Design review: an antibody Fv against copper resistance protein C

The target is copper resistance protein C from Enterobacteriaceae: MRHLTHQYPAANAQVTAAPQAITLNFSEGVETGFSGAKITGPKNENIKTLPAKRNEQDQKQLIVPLADSLKPGTYTVDWHVVSVDGHKTKGHYTFSVK

The starting Fv, with each chain numbered sequentially, is: VH: QVQLVESGGGVVQPGRSLRLSCAASGFTLDDSPMHWVRQTTGKGLEWVAIIQPFLDVEYYADSVKGRLTISRDNSKNTLYLQMNSLRVEDTALYYCARTTFRSRGTFKLKFIWGQGTMVTVSS VL: DIQMTQSPSTLSASVGDRVTITCRASQSISNSLAWYQQKPGKAPNLLIYKASNLQSGVPSRFSGSGSGTEFTLTISSLQPDDFATYYCQQYEVLFTFGQGTRVEIK

In silico complex, binder last:
């Protein structure tokens, strides 16, 4: 089945360094131009992202760059992908920045 | 039958604003990526903007960032393009388009296009 | 934004000719490349996606090849219905069309 296998930051993780991007790894390759994520900050604010892109060294990894540095707090990631076979999959998770 | 109908085009002076609409029928707008694409005789096709399904994340071509805004109203099944600070180079036929990804259990990229609405920016 | 450069801009050909159109990306787009045909007054029509996958209903004389930065659309034996403008489009990072290639009757 098409599914998220792991992510950075990991679900429920607390990181001390604010990430420059979130990464999402899937069980199959993804269509990057039609895939992405929405990140909601601790005050329910939308966190600005740049267009999702493929990791050229890992075709199953989607990279979602962040426009700005994240402040301490808990962030919600809602993601959606189109797999290379055309299936749509979505999910969500949280992580925190110290 | 899936159909997209654009409206709201016209002739406007540089620096002015215009709002384009794209009425959808035969499908629900919020389950597919929706695009604006424009076309001129000189430059051909130019992608303008996308609004992604479910999450409403928006992305724009560099040429229109900060001036054009894509949005949708799901209650009216209508896509919009708000065009501010218009320039002569924004003169084009504007299409809305829908992307789908599967047919008969296989991956199949498909764009469904409207007929377009003309925007002319001229002083 | 990723730039897509098509060549030639215009091509004159006769029925029965083999036609080749190229498209070059400013950075790797893997195989996320589509080809469209457009006739005057009509919306673009998708021919090929994923660089080489033929859309349903598109004649087998159309084929696509390439990956990374260089891509080719080939029409093996040009037919009267094939006189049109052709566009490539990358969809790896956002979307960018090439400037188009007009195929005209010689």
């Amino acid at each position: 089945m098409r599914h998220l296998t792991h992510q950075y930051p990991a679900a429920n993780a607390q990181v001390t360094a604010a990430p420059q991007a979130i990464t999402l790894n899937f069980s199959e390759g993804v269509e990057t131009g039609f895939s992405g994520a929405k990140i909601t900050g601790p005050k329910n604010e939308n966190i600005k992202t740049l267009p999702a892109k493929r990791n050229e060294q890992d075709q199953k990894q989607l990279i979602v760059p962040l426009a700005d540095s994240l402040k301490p707090g808990t962030y919600t990631v809602d993601w959606h992908v189109v797999s290379v076979d055309g299936h749509k999959t979505k999910g969500h998770y949280t992580f925190s920045v110290k | 039958q899936v159909q997209l109908v654009e409206s709201g085009g016209g002739v406007v002076q540089p620096g002015r604003s215009l709002r384009l609409s794209c009425a959808a029928s035969g499908f629900t707008l919020d389950d597919s990526p929706m695009h604006w694409v424009r076309q001129t005789t000189g430059k051909g096709l130019e992608w303008v903007a996308i609004i992604q399904p479910f999450l409403d994340v928006e992305y724009y071509a560099d040429s229109v960032k900060g001036r054009l805004t894509i949005s949708r109203d799901n209650s009216k099944n209508t896509l919009y393009l708000q065009m501010n600070s218009l320039r002569v180079e924004d003169t084009a036929l504007y299409y809305c388009a829908r992307t789908t990804f599967r047919s008969r259990g296989t991956f199949k990229l498909k764009f469904i296009w409207g007929q377009g609405t003309m925007v002319t920016v001229s002083s | 934004d990723i730039q897509m450069t098509q060549s030639p801009s215009t091509l004159s050909a006769s029925v029965g000719d083999r036609v080749t159109i190229t498209c070059r990306a400013s950075q790797s787009i893997s195989n996320s490349l589509a080809w469209y045909q457009q006739k005057p007054g009509k919306a673009p029509n998708l021919l090929i996606y994923k660089a080489s996958n033929l859309q349903s209903g598109v004649p087998s004389r159309f084929s696509g090849s390439g990956s990374g930065t260089e891509f080719t659309l080939t029409i093996s034996s040009l037919q009267p219905d094939d006189f049109a403008t052709y566009y490539c489009q990358q969809y790896e990072v956002l979307f960018t069309f090439g400037q188009g290639t007009r195929v005209e009757i010689k």

All structures and outcomes described here are computed predictions, and none comes from an experiment.

Leucine in place of heavy-chain Val57, with tyrosine in place of light-chain Phe95, is predicted to be unfavorable for binding. In CDR-H2, Val57 rests against target Lys38, whereas leucine meets Gly36. In CDR-L3, tyrosine gives up packing on target Phe34 for a hydrogen bond to the Gly33 backbone. Heavy-chain Arg102 also loses its contacts with target Gly86 and His87. The cost cannot be assigned to either substitution, and the starting design remains the reference.

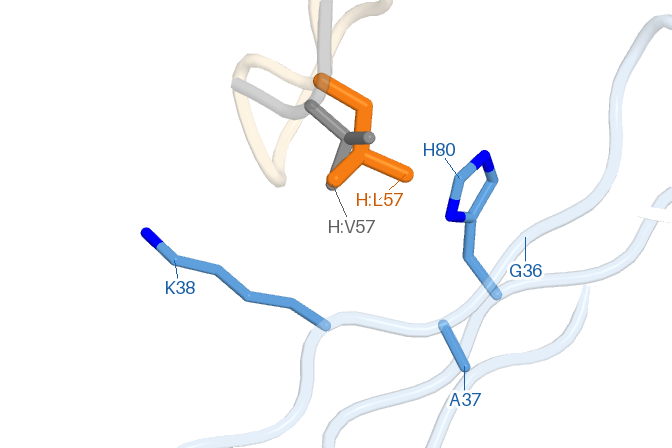
Leucine in place of heavy-chain Val57 near target Gly36, Ala37, Lys38 and His80, with the old side chain gray, the new one orange and target residues blue. In every panel, a dashed line is a polar contact in that particular model; the discussion ignores those that don't recur across predictions.

With valine in place of light-chain Phe95, predicted affinity decreases. Valine makes no lasting contact where the ring met target Phe34. Heavy-chain Phe107 picks up Phe34 and Val82, while heavy-chain Arg102 lets go of target Gly86 and His87. The loss could reflect either the missing ring or this shift in CDR-H3.

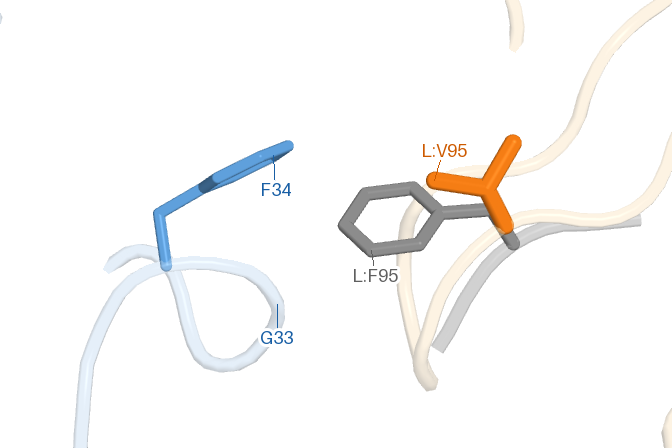
Valine in place of light-chain Phe95, with target Gly33 and Phe34.

The variant with glutamate in place of heavy-chain Gln52 and glutamine in place of heavy-chain Arg102 is classed as affinity-reducing in the prediction. Glutamate keeps the hydrogen bond to target His80 but no longer packs against it. In CDR-H3, Arg102 lies along target Gly86 and His87 and hydrogen-bonds to His87 and the Asp85 backbone. The shorter glutamine holds none of this. Either change could account for the result.

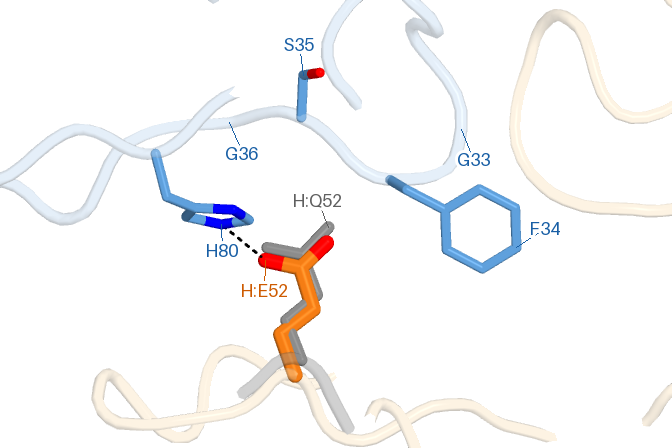
Glutamate in place of heavy-chain Gln52, with target Gly33, Phe34, Ser35, Gly36 and His80.

What lysine in place of heavy-chain Phe107 does to predicted binding, relative to the reference, is reduce it. The CDR-H3 ring lies against target Glu31, Asp85 and Gly86. Lysine might seem suited to those acidic residues, but it settles on none of them, and the hold of heavy-chain Arg102 loosens too. This patch seems to reward a broad packing surface more than a flexible positive charge.

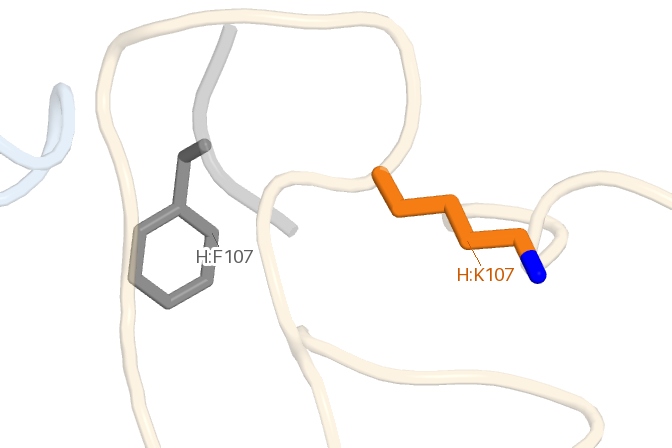
Lysine in place of heavy-chain Phe107, with the old binder laid onto the new pose and no target residue near enough to draw.

My read on arginine in place of light-chain Ser32, with tyrosine in place of light-chain Val93, is a probable gain in predicted affinity. Both original residues only graze the target. From CDR-L1, arginine forms a salt bridge with target Glu31, which light-chain Lys50 gives up, although it also approaches the like charge of target Arg54. From CDR-L3, tyrosine packs against target Pro51 and Lys53. Longer side chains plausibly help by reaching underused surface, though their shares cannot be separated. This variant becomes the reference.

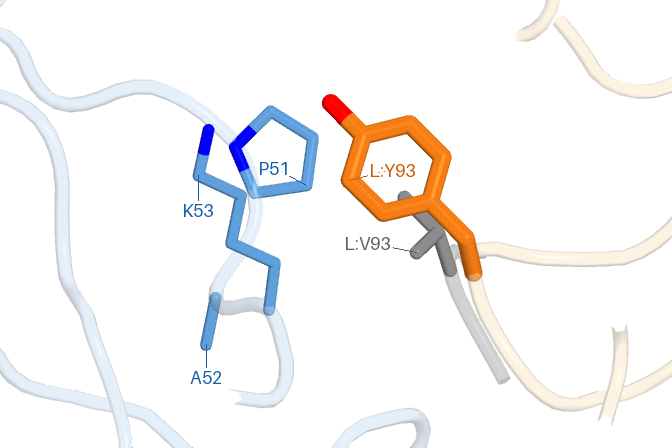
Tyrosine in place of light-chain Val93, with target Pro51, Ala52 and Lys53.

Isoleucine in place of heavy-chain Leu55 is favorable in the model. Leucine in this CDR-H2 position already covers target Ala37, Lys38, Asp78, Trp79 and His80. Isoleucine keeps them all and adds Gly36, while light-chain Tyr91 regains a contact with target Phe34 lost in the previous step. Branching nearer the backbone probably fits these strands better at the same size and hydrophobicity. Ile55 joins light-chain Arg32 and Tyr93 in the reference.

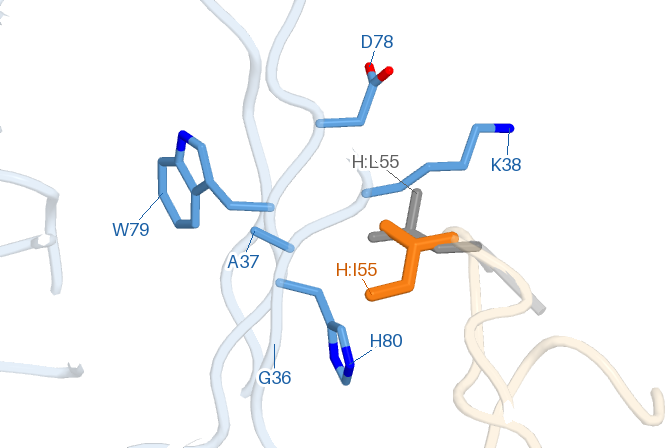
Isoleucine in place of heavy-chain Leu55, with target Gly36, Ala37, Lys38, Asp78, Trp79 and His80.

As a result of serine in place of heavy-chain Asp31 and proline in place of light-chain Phe95, predicted affinity decreases sharply. The CDR-H1 hydrogen bond to target Lys88 uses the binder's backbone and survives with serine. Proline loses target Phe34, and nearby light-chain Tyr93 comes off target Pro51 and Lys53. The visible damage is mainly in CDR-L3, but a cost from serine cannot be excluded.

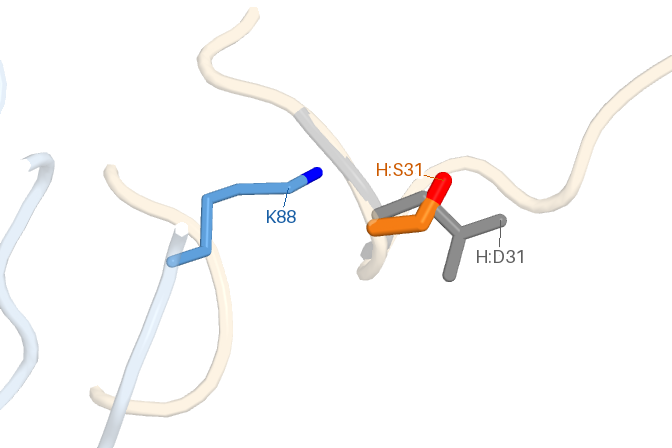
Serine in place of heavy-chain Asp31, with target Lys88.

Serine in place of light-chain Phe95 is classed as affinity-neutral in the prediction. Its contact with target Phe34 disappears, and heavy-chain Gln52 leaves target His80, but light-chain Glu92 gains a backbone hydrogen bond with target Gly33. That bond may compensate, and the ring appears dispensable in this background. The reference keeps Phe95.

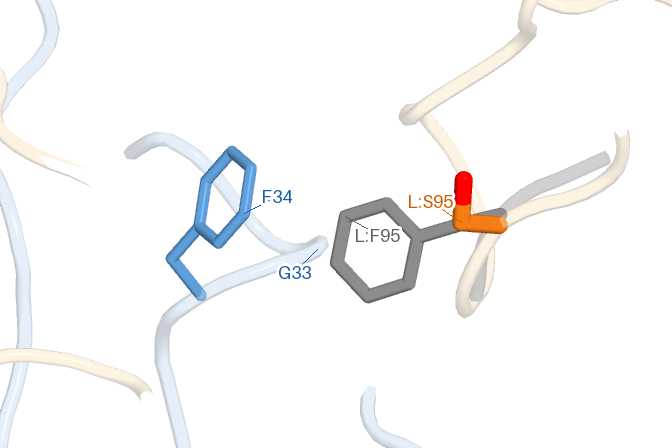
Serine in place of light-chain Phe95, with target Gly33 and Phe34.

Relative to the reference, arginine in place of heavy-chain His35 with isoleucine in place of light-chain Leu94 greatly reduces predicted binding. Isoleucine meets target Pro51 just as leucine does. His35, in CDR-H1, only brushes target Phe34, and arginine only brushes Gly33. Farther off, heavy-chain Arg102 loses its hydrogen bonds to target Asp85 and His87. A long charged side chain at 35 may disturb the neighboring loops, but the local contacts do not explain so large a loss.

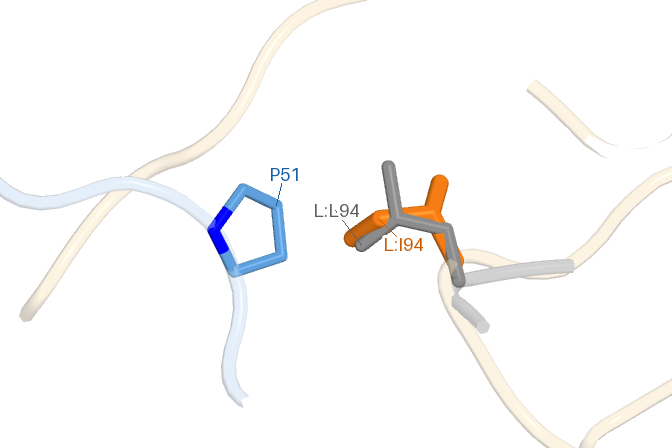
Isoleucine in place of light-chain Leu94, with target Pro51.

I read alanine in place of heavy-chain Pro33 as a probable loss in computed affinity. The proline ring in CDR-H1 sits against target Phe34, which alanine scarcely reaches. Heavy-chain Ile55 also loses target Trp79. The likely reason is that a methyl group leaves the space beside Phe34 underfilled.

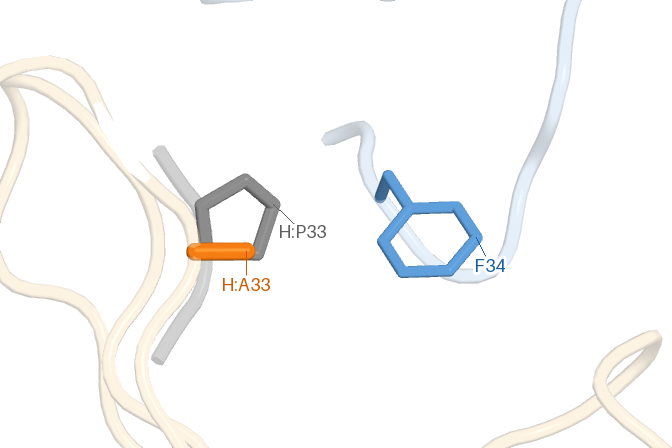
Alanine in place of heavy-chain Pro33, with target Phe34.

Threonine in place of heavy-chain Gln52, with leucine in place of heavy-chain Phe107, is predicted to be unfavorable. In the reference, Gln52 hydrogen-bonds to target His80 and the Ser35 backbone. Threonine, probably too short, engages neither. Leucine keeps target Asp85 and trades Gly86 for Glu31, while heavy-chain Arg102 loses Asp85 and Gly86. Both sites change, so neither takes the blame alone.

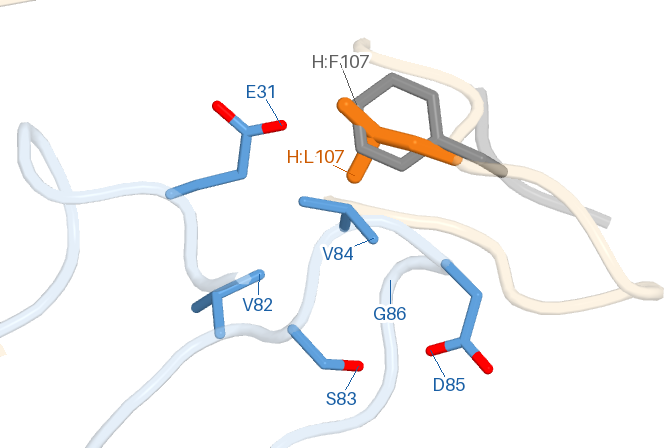
Leucine in place of heavy-chain Phe107, with target Glu31, Val82, Ser83, Val84, Asp85 and Gly86.

With aspartate in place of heavy-chain Gln52 and tyrosine in place of heavy-chain Phe111, predicted affinity falls steeply. Aspartate retains the hydrogen bond to target His80 but loses the packing there and the bond to Ser35. Its heavy-chain neighbors shift as well, Pro53 leaving His80 and Phe54 leaving target Lys90. A short, charged side chain may suit this site poorly. Neither residue at 111 holds the target, though an indirect effect through CDR-H3 remains possible.

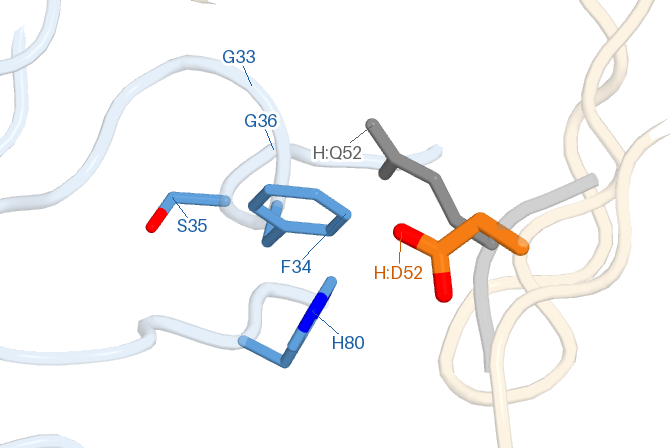
Aspartate in place of heavy-chain Gln52, with target Gly33, Phe34, Ser35, Gly36 and His80.

The variant with alanine in place of light-chain Ser28 and valine in place of light-chain Phe95 is predicted to be affinity-neutral. CDR-L1 gives up only a glancing contact with target Glu56. Valine again misses target Phe34, and heavy-chain Leu109 loses it too. Unlike the earlier valine variant, this one preserves the contacts of heavy-chain Arg102, which may explain the difference, although the background and the alanine also differ. The reference is unchanged.

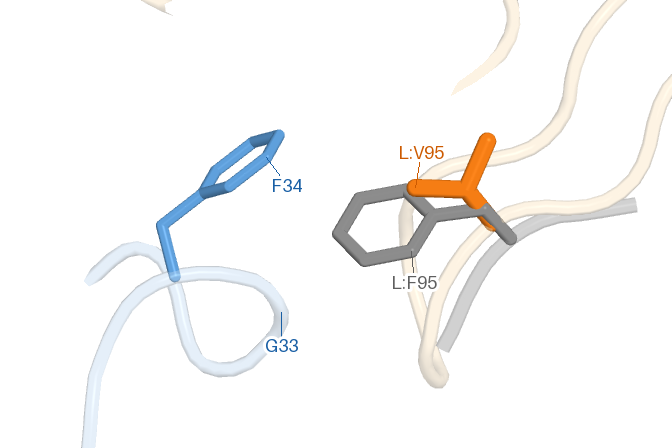
Valine in place of light-chain Phe95, with target Gly33 and Phe34.

What methionine in place of heavy-chain Phe101 and isoleucine in place of light-chain Phe95 do to modelled binding is reduce it. In CDR-H3, Phe101 spans target Phe34, Val82 and Gly86, whereas methionine meets Val82 and Lys88. Isoleucine hardly reaches Phe34, so both rings are withdrawn from it, and heavy-chain Arg102 loses its hydrogen bonds. Heavy-chain Phe107 moves onto Phe34, apparently without making up the difference.

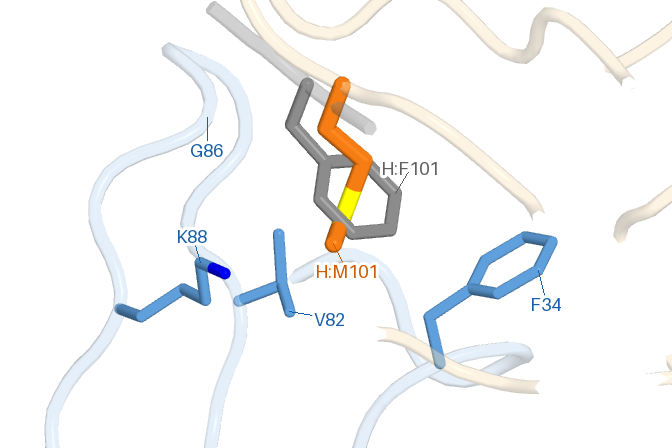
Methionine in place of heavy-chain Phe101, with target Phe34, Val82, Gly86 and Lys88.

My read on methionine in place of heavy-chain Pro33, with valine in place of light-chain Ser28, is probably no real difference in predicted affinity. Methionine keeps the packing on target Phe34, and valine sheds only the faint contact with target Glu56. Set beside the alanine result, this suggests that position 33 needs nonpolar bulk more than proline itself. Neither substitution is carried forward.

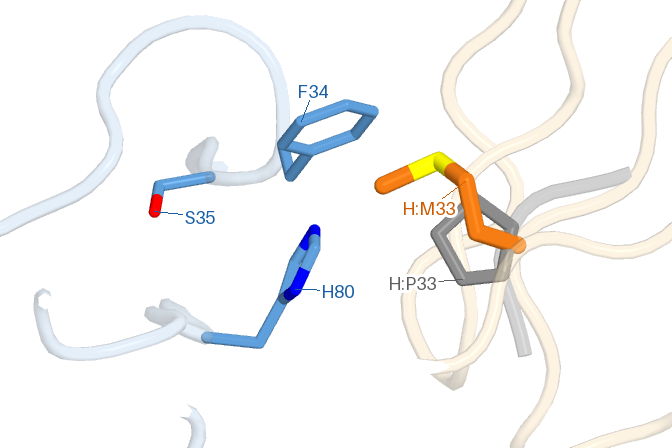
Methionine in place of heavy-chain Pro33, with target Phe34, Ser35 and His80.

Methionine in place of heavy-chain Phe101, with aspartate in place of light-chain Arg32, comes out unfavorable in the model. This time methionine holds target Phe34 and Val82, losing Gly86. Aspartate reverses the electrostatics, forming a salt bridge with target Arg54 while facing the like charge of Glu31. Pairing with Glu31 may be the better arrangement, but methionine appears in another weaker variant and could be responsible.

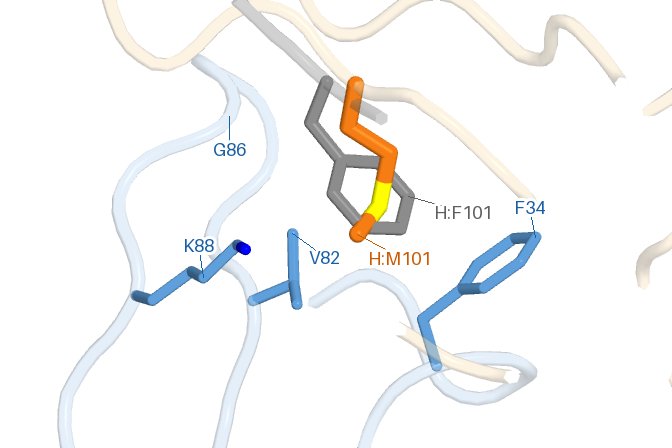
Methionine in place of heavy-chain Phe101, with target Phe34, Val82, Gly86 and Lys88.

As a result of asparagine in place of heavy-chain His35 and leucine in place of heavy-chain Phe107, computed affinity decreases. Leucine keeps target Asp85 and Gly86 and adds Glu31 and a backbone hydrogen bond with Val84. Asparagine makes no lasting contact, while heavy-chain Pro33 loses target Phe34 and heavy-chain Gln52 loses target Ser35. His35 may help position those residues, though leucine's part is unresolved.

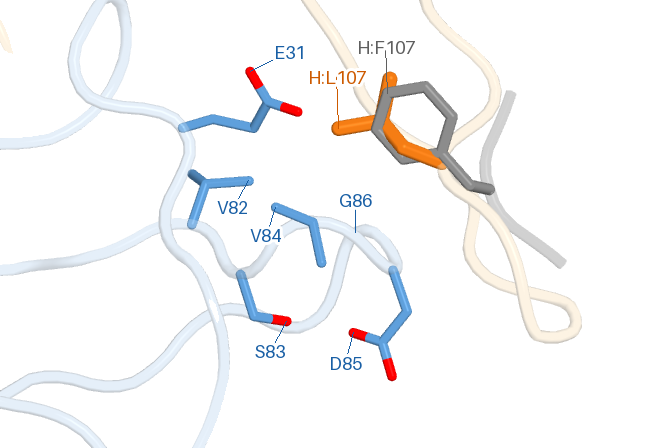
Leucine in place of heavy-chain Phe107, with target Glu31, Val82, Ser83, Val84, Asp85 and Gly86.

Proline in place of light-chain Phe95, on its own, is classed as affinity-reducing in the prediction. As with serine, the contacts of position 95 with target Phe34 and of heavy-chain Gln52 with target His80 vanish, and light-chain Glu92 bonds to target Gly33. Here light-chain Tyr93 also leaves target Pro51. Since serine is tolerated, proline's constrained backbone is a likelier cause than the missing ring.

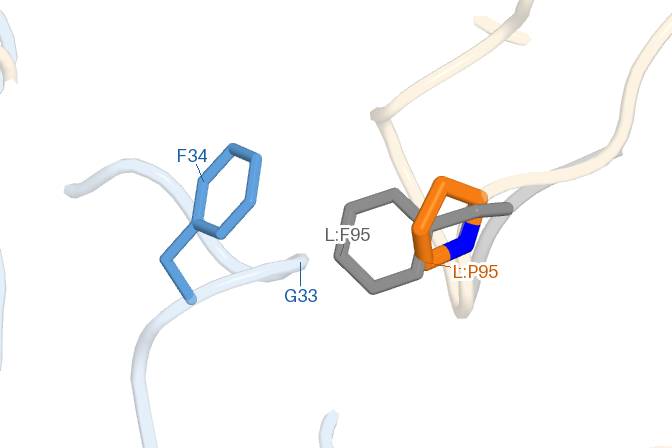
Proline in place of light-chain Phe95, with target Gly33 and Phe34.

The best design overall carries heavy-chain Ile55 and light-chain Arg32 and Tyr93. It is predicted to bind far better than the start, with a confidently modelled interface: VH: QVQLVESGGGVVQPGRSLRLSCAASGFTLDDSPMHWVRQTTGKGLEWVAIIQPFIDVEYYADSVKGRLTISRDNSKNTLYLQMNSLRVEDTALYYCARTTFRSRGTFKLKFIWGQGTMVTVSS VL: DIQMTQSPSTLSASVGDRVTITCRASQSISNRLAWYQQKPGKAPNLLIYKASNLQSGVPSRFSGSGSGTEFTLTISSLQPDDFATYYCQQYEYLFTFGQGTRVEIK

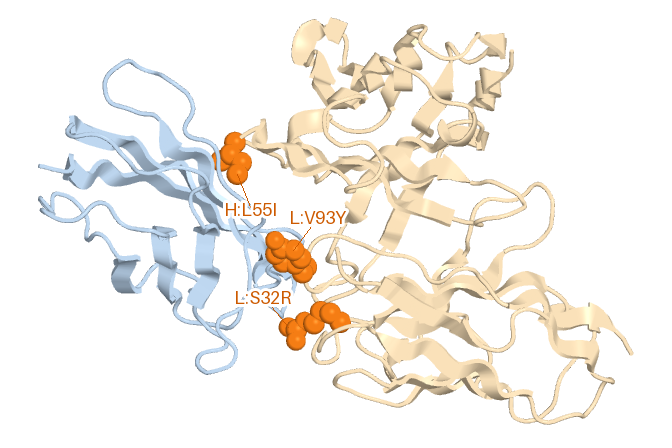
The whole final complex, with the target pale blue, the binder pale orange and the side chains that differ from the start as orange spheres.

The predictions favor a binder that surrounds target Phe34 with largely nonpolar side chains, here heavy-chain Pro33, Thr99, Phe101 and Leu109 and light-chain Tyr91 and Phe95. Heavy-chain 33 needs enough bulk to reach it, with proline or methionine serving, and phenylalanine remains the best-supported choice at heavy-chain 101. Light-chain 95 is more forgiving, accepting serine in the improved background.

On the strands around target His80, the predictions favor isoleucine at heavy-chain 55 and the long, neutral glutamine at 52. Along target Asp85 to His87, they favor heavy-chain Arg102 and Phe107. In the light chain, the favored pair is Arg32 toward target Glu31 and aromatic Tyr93 against target Pro51 and Lys53, with Glu92 bridging to target Arg54.

The substitutions to avoid on single-change evidence are alanine at heavy-chain 33, lysine at heavy-chain 107 and proline at light-chain 95, with valine there uncertain. Replacing heavy-chain His35, Gln52 or Phe101 also lowers predicted affinity in every variant tried, though always alongside another substitution.